# Mutating a minibinder against a VbhA domain-containing antitoxin

## The starting design

The starting design is a helical minibinder of 94 residues, set against an antitoxin VbhA domain-containing protein from Eubacteriales.

Target sequence: MTKKKKAVETVSETTRAAENRFSKEQLLMSERFRDRRDIADALLDDGVLYTVRDVEQKVENYMKGKVK

Starting sequence: SMEELLEIMKELLIEAGMDEDLAEQMIENIKLLLKEIKKNPKHAEEYVEVIKENLEEYEDILGDKKVRKEFEKARKEFMKELRKFAKEAKKAAN

Folding the sequences together gives this model.
Amino acid sequence: MTKKKKAVETVSETTRAAENRFSKEQLLMSERFRDRRDIADALLDDGVLYTVRDVEQKVENYMKGKVK
Amino acid sequence: SMEELLEIMKELLIEAGMDEDLAEQMIENIKLLLKEIKKNPKHAEEYVEVIKENLEEYEDILGDKKVRKEFEKARKEFMKELRKFAKEAKKAAN
């Protein structure tokens, strides 16, 4: 691993620190999760802040746990 | 100015029903990324893209179409100022 990869990792760490966080209510009312509102309602807790990435991961994991 | 445009965007988030503390989070996150541009001007364009993506994410979350359109307008103006800021930061590093 070279100096190039170290610099990329630093940008990634700052990107995660600066990720937007939203309440359950904001996410449920959003257009982004409109089609998945019932799933998000079941997976998310009031009083906890989530990144969009967190929510998408939770929804994806839930969908994978379903029968295929 | 960038700060004035950030305040406009914050007020739009509040108008759309976002909690004031969460709307202030937007400004603090953007300020963090602006600091990183000055510290690491070699990666300025990467940070500019992160800022763009972070602001666009609010547009995906906003439910009010009128407010979303106004936010988009302010974001586009902010991005013009930001790209100038990034160029100046790269020059100042020499």

The binder's second and third helices lie along a target helix bearing V11, T14, T15 and A18. The third continues past the target's loop residues N20 and F22 toward S30, E31 and R32, where the binder's D60 and R68 form salt bridges. All structures and effects on binding described here are computed rather than measured, and may be mistaken.

Each step mutates the working design, the best so far, and is compared with it.

## G63->Q

The binder's G63, in the loop after helix 3, has no stable target contact. With glutamine there, predicted binding is much stronger, and the mutation is kept. Q63 rests against the target's M29 and hydrogen-bonds to its backbone, probably supplying an anchor that glycine, lacking a side chain, cannot.

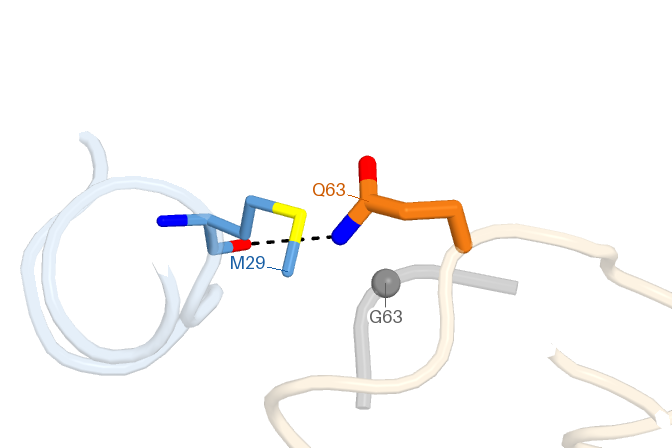
G63->Q beside the target's M29, with the old side chain in gray, the new in orange and target residues in blue. These views use one predicted model apiece and draw its polar contacts as dashes; the text goes by what most predictions agree on, which may be fewer bonds.

## M18->I, E57->Q and Q63->K

The binder's loop residue M18 grazes the target's Q26, while Q63 holds M29. E57, in helix 3, hydrogen-bonds to the target's N20 and touches F22 and V52. The variant scores below the working design. I18 and Q57 preserve the old contacts, but K63 loses the backbone hydrogen bond, one plausible cause.

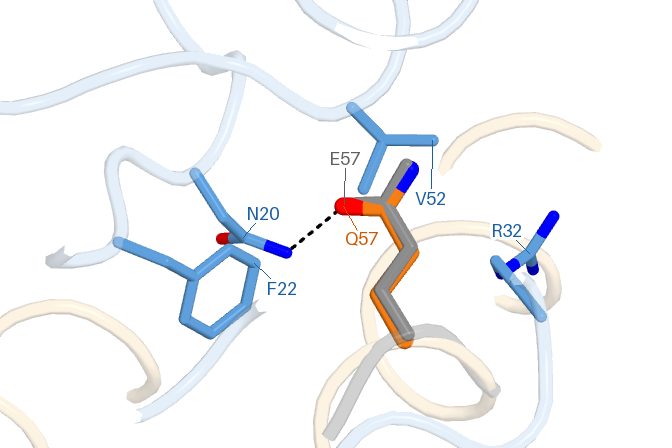
E57->Q with the target's N20, F22, R32 and V52.

## E56->G and E57->D

In helix 3, E56 brushes the target's R32, and E57 reaches N20, F22 and V52. This pair comes out far behind in the prediction, with no reliable placement on the target. Glycine may loosen the helix, and aspartate may be too short to reach N20.

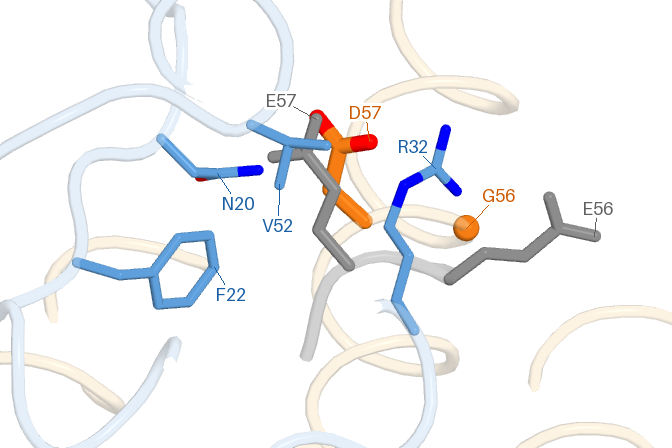
E56->G and E57->D near the target's N20, F22, R32 and V52.

## I61->F and Q63->Y

I61, in helix 3, sits against the target's F22, Q26 and S30, close to Q63 on M29. The variant is a much poorer predicted binder. Yet F61 adds the target's L27 and V52, and Y63 hydrogen-bonds to the backbone of M29 and S30. The rings may displace neighbours, since the binder's N29 loses its bond to N20 and E57 leaves F22.

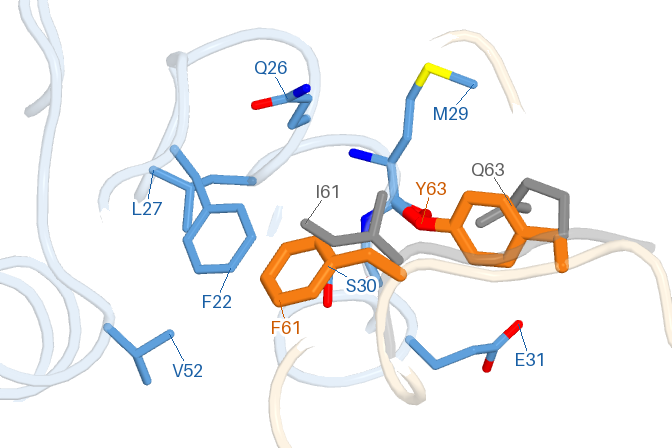
I61->F and Q63->Y among the target's F22, Q26, L27, M29, S30, E31 and V52.

## L33->M, H43->N and Q63->F

L33, in helix 2, touches the target's A18; the loop residue H43 covers A7, V8 and V11; Q63 holds M29. The result is far inferior by the score. N43 retains only V11, while M33 and F63 merely graze their partners, so the cost may be shared.

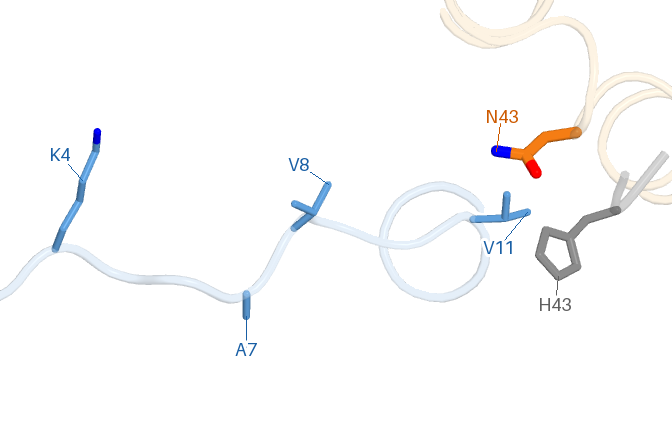
H43->N beside the target's K4, A7, V8 and V11.

## L33->R and N54->Y

L33 meets the target's A18, and N54, in helix 3, hydrogen-bonds to the backbone of A18 and, through its own backbone, to N20. Predicted binding is far weaker, and no dependable complex emerges. Both replacements are bulky, and tyrosine is unlikely to reproduce the asparagine's short polar link.

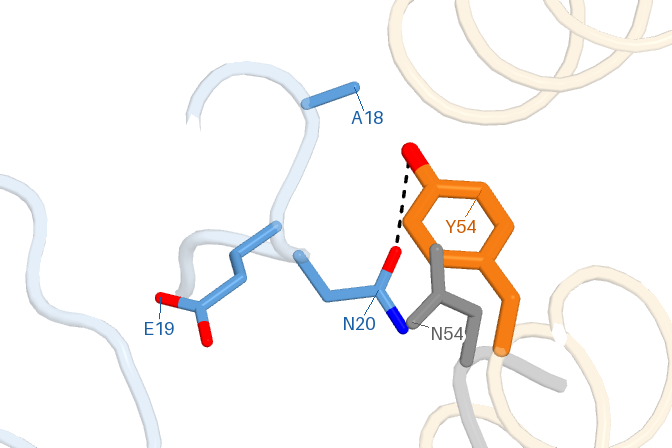
N54->Y with the target's A18, E19 and N20.

## L12->Y, Y58->M and K87->R

Y58, in helix 3, lies against the target's N20 and F22; L12 in helix 1 and K87 in helix 4 have no lasting target contact. The variant scores above the working design and replaces it. M58 keeps only N20, but the binder's M26 now reaches N20 and F22, and its M18 reaches F22. Removing the ring may allow this repacking, although no mutation is isolated.

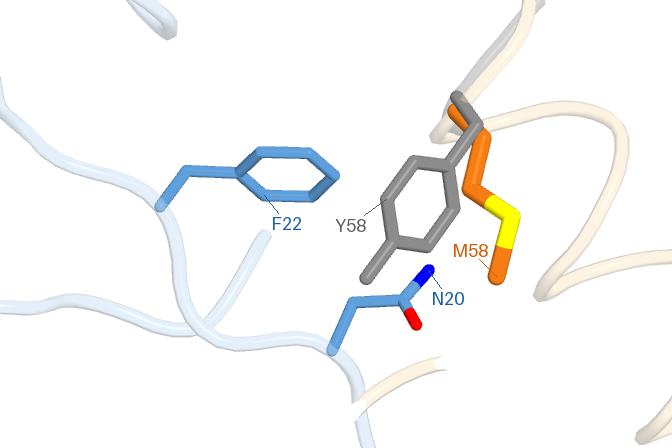
Y58->M beside the target's N20 and F22.

## M26->F

The binder's M26, in helix 2, touches the target's N20 and F22. Phenylalanine scores about level, so methionine stays. F26 adds the target's R21 while the binder's M18 loses F22, perhaps an even trade.

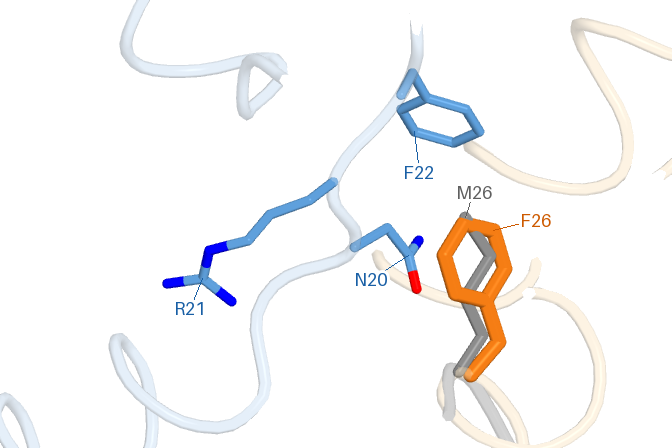
M26->F with the target's N20, R21 and F22.

## L33->Y and R68->G

L33 now contacts the target's T15 and A18, and R68, in helix 4, forms a salt bridge with E31. The pair scores far below the working design and has no trustworthy binding position. Glycine cannot make the salt bridge, and tyrosine may crowd the target helix.

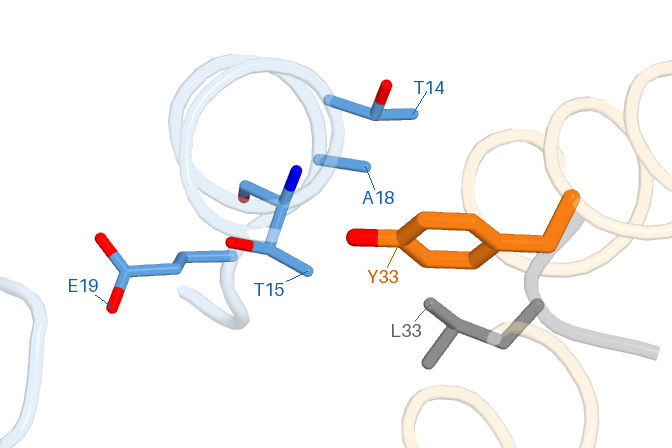
L33->Y near the target's T14, T15, A18 and E19.

## L33->Y and Y47->W

L33 shares the target helix with Y47, which reaches from helix 3 to V11, T14 and T15. This variant is a far poorer predicted binder, and its placement is uncertain. Enlarging both side chains may hold the helices apart.

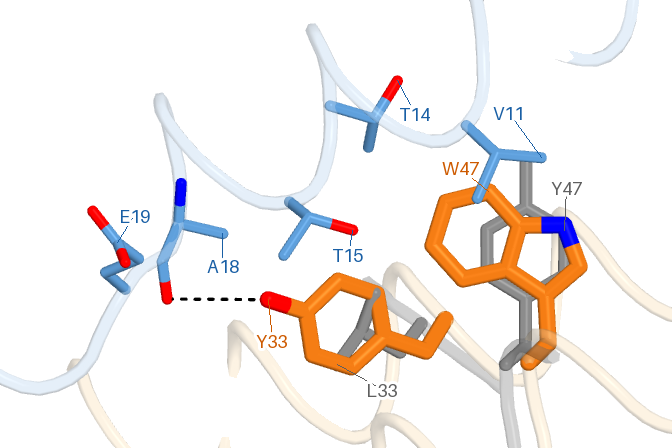
L33->Y and Y47->W along the target's V11, T14, T15, A18 and E19.

## I61->M

I61 nestles among the target's F22, Q26 and S30. Methionine comes out behind in the prediction. It keeps these partners and adds L27, but the target's E31 loses its backbone bond to D60 and its salt bridge to R68. A longer side chain may disturb the adjoining polar contacts.

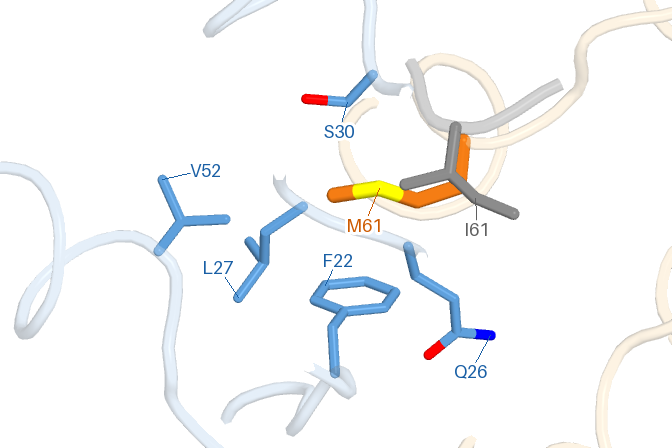
I61->M among the target's F22, Q26, L27, S30 and V52.

## E57->M

E57 hydrogen-bonds to the target's N20 while lying against F22 and V52. With methionine, predicted binding is much weaker and the docking becomes unreliable. Methionine has comparable length, which suggests that glutamate's polar, charged tip matters.

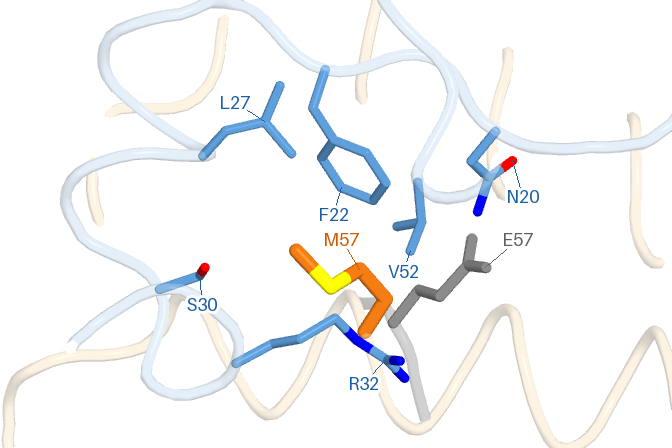
E57->M with the target's N20, F22, L27, S30, R32 and V52.

## M58->Q and R68->K

M58 touches the target's N20, and R68 pairs with E31. The score is essentially unchanged, and the working design stands. Q58 gains a hydrogen bond to N20, while K68 only brushes E31. These effects may cancel, or both may be small.

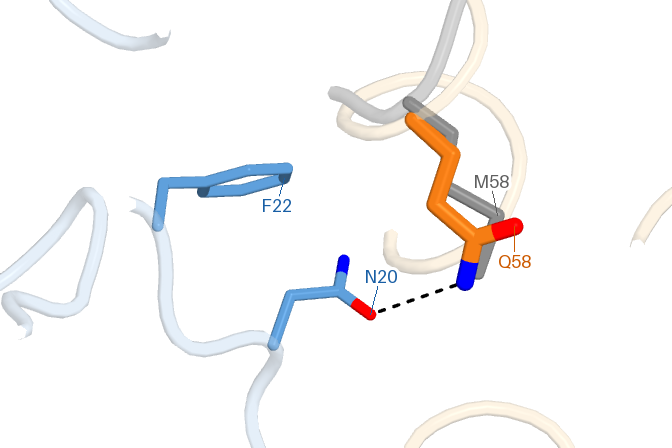
M58->Q beside the target's N20 and F22.

## Y47->F and I61->K

Y47 covers the target's V11, T14 and T15, and I61 contacts F22, Q26 and S30. The variant is greatly inferior by the score, without a credible bound arrangement. Placing a charge against F22 could be costly, though the loss of tyrosine's hydroxyl may also contribute.

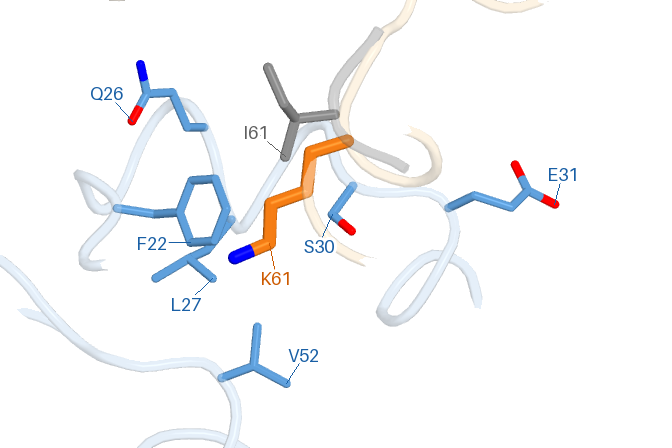
I61->K, laid onto the earlier design's pose, with the target's F22, Q26, L27, S30, E31 and V52.

## L33->Y

Here the leucine facing the target's T15 and A18 is mutated alone. Tyrosine falls far behind in the prediction, leaving the binder's position unresolved. The ring probably cannot fit so near the target helix, and it could by itself account for both earlier pairs containing it.

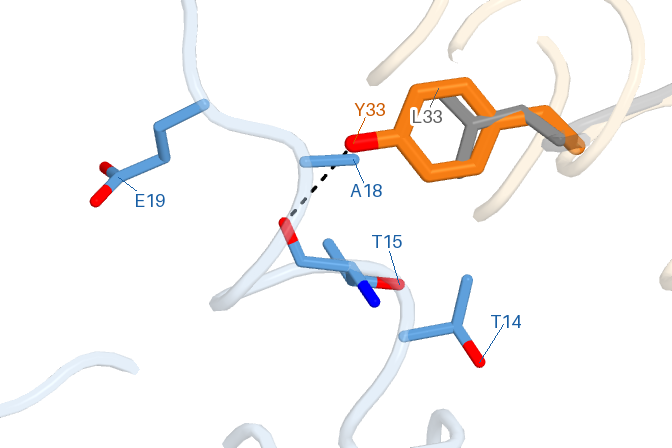
L33->Y alone, beside the target's T14, T15, A18 and E19.

## Q63->W

Q63 leans on the target's M29 and bonds to its backbone. Tryptophan gives a poorer predicted binder. It scarcely reaches M29 and makes no such bond, suggesting that bulk cannot replace a well-placed amide.

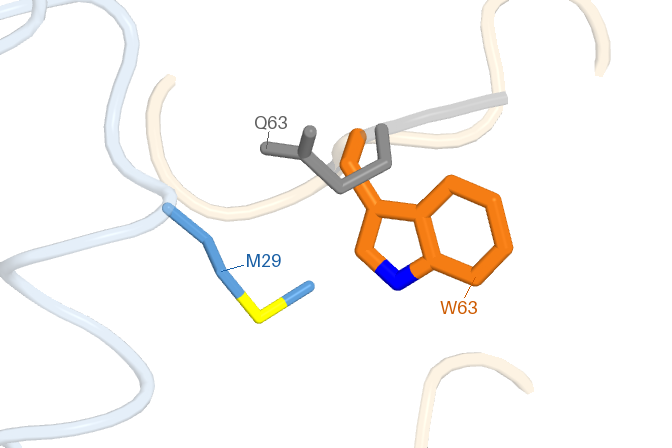
Q63->W beside the target's M29.

## N29->T, V50->A and I61->G

The binder's N29, in helix 2, touches the target's A18; V50, in helix 3, touches T15; I61 meets F22, Q26 and S30. Predicted binding is far weaker, with no settled placement. Shortening all three probably leaves gaps, and glycine may also destabilize helix 3.

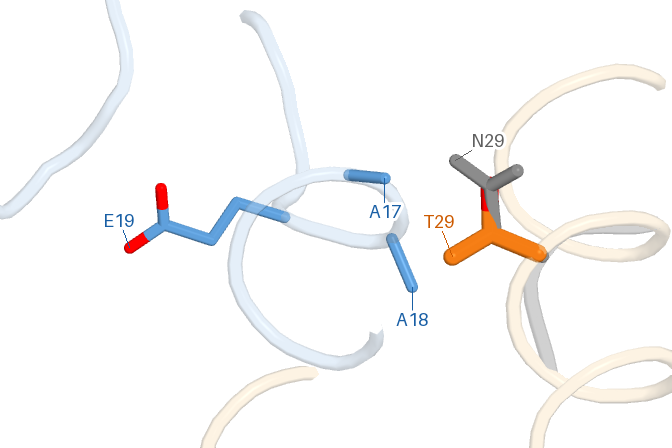
N29->T, laid onto the earlier design's pose, near the target's A17, A18 and E19.

## K39->E and V50->S

K39, in helix 2, makes no persistent target contact, and V50 rests on the target's T15. The pair is superior by the score and is kept. S50 still touches T15 and E39 stays clear of the target, so the contacts do not explain the gain. Glutamate might suit the target's lysine-rich N-terminus at long range, but neither mutation is tested alone.

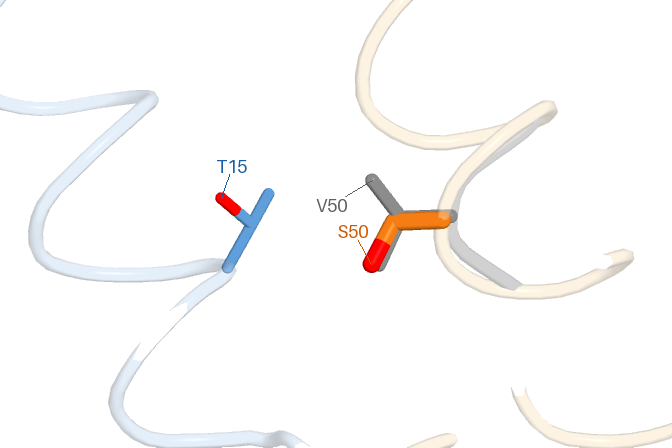
V50->S beside the target's T15.

## The resulting design

The best design carries G63->Q, L12->Y, Y58->M, K87->R, K39->E and V50->S. It scores far above the start, and its interface is predicted with confidence.

Final sequence: SMEELLEIMKEYLIEAGMDEDLAEQMIENIKLLLKEIKENPKHAEEYVESIKENLEEMEDILQDKKVRKEFEKARKEFMKELRKFAREAKKAAN

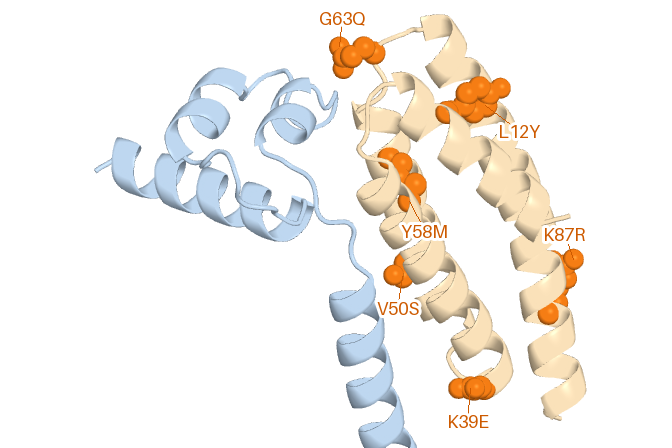
The final complex, with the target in pale blue, the binder in pale orange and side chains that differ from the start as orange spheres.

## What this target wants from a binder

The predictions favor four binder residues most clearly, each supported by a single mutation. Leucine at 33 suits the target's T15 and A18, and glutamate at 57 links N20 with F22 and V52. Compact, branched isoleucine at 61 fits against F22, Q26 and S30, and glutamine at 63 reaches the backbone of M29.

The binder's H43, Y47 and N54 follow the target helix, and its D60 and R68 pair with the target's R32 and E31, though their individual worth is unresolved. There appears to be more latitude at binder position 26 (methionine or phenylalanine), 58 (methionine or glutamine) and 50 (valine or serine).

The predictions argue against tyrosine at 33, methionine at 57 or 61, and glycine or tryptophan at 63. With less certainty, they disfavor other rings at 61 and 63, a charge at 61, and new glycines in the interface helices. Throughout, they favor side chains that fit and preserve neighbouring polar contacts over those that simply touch more of the target.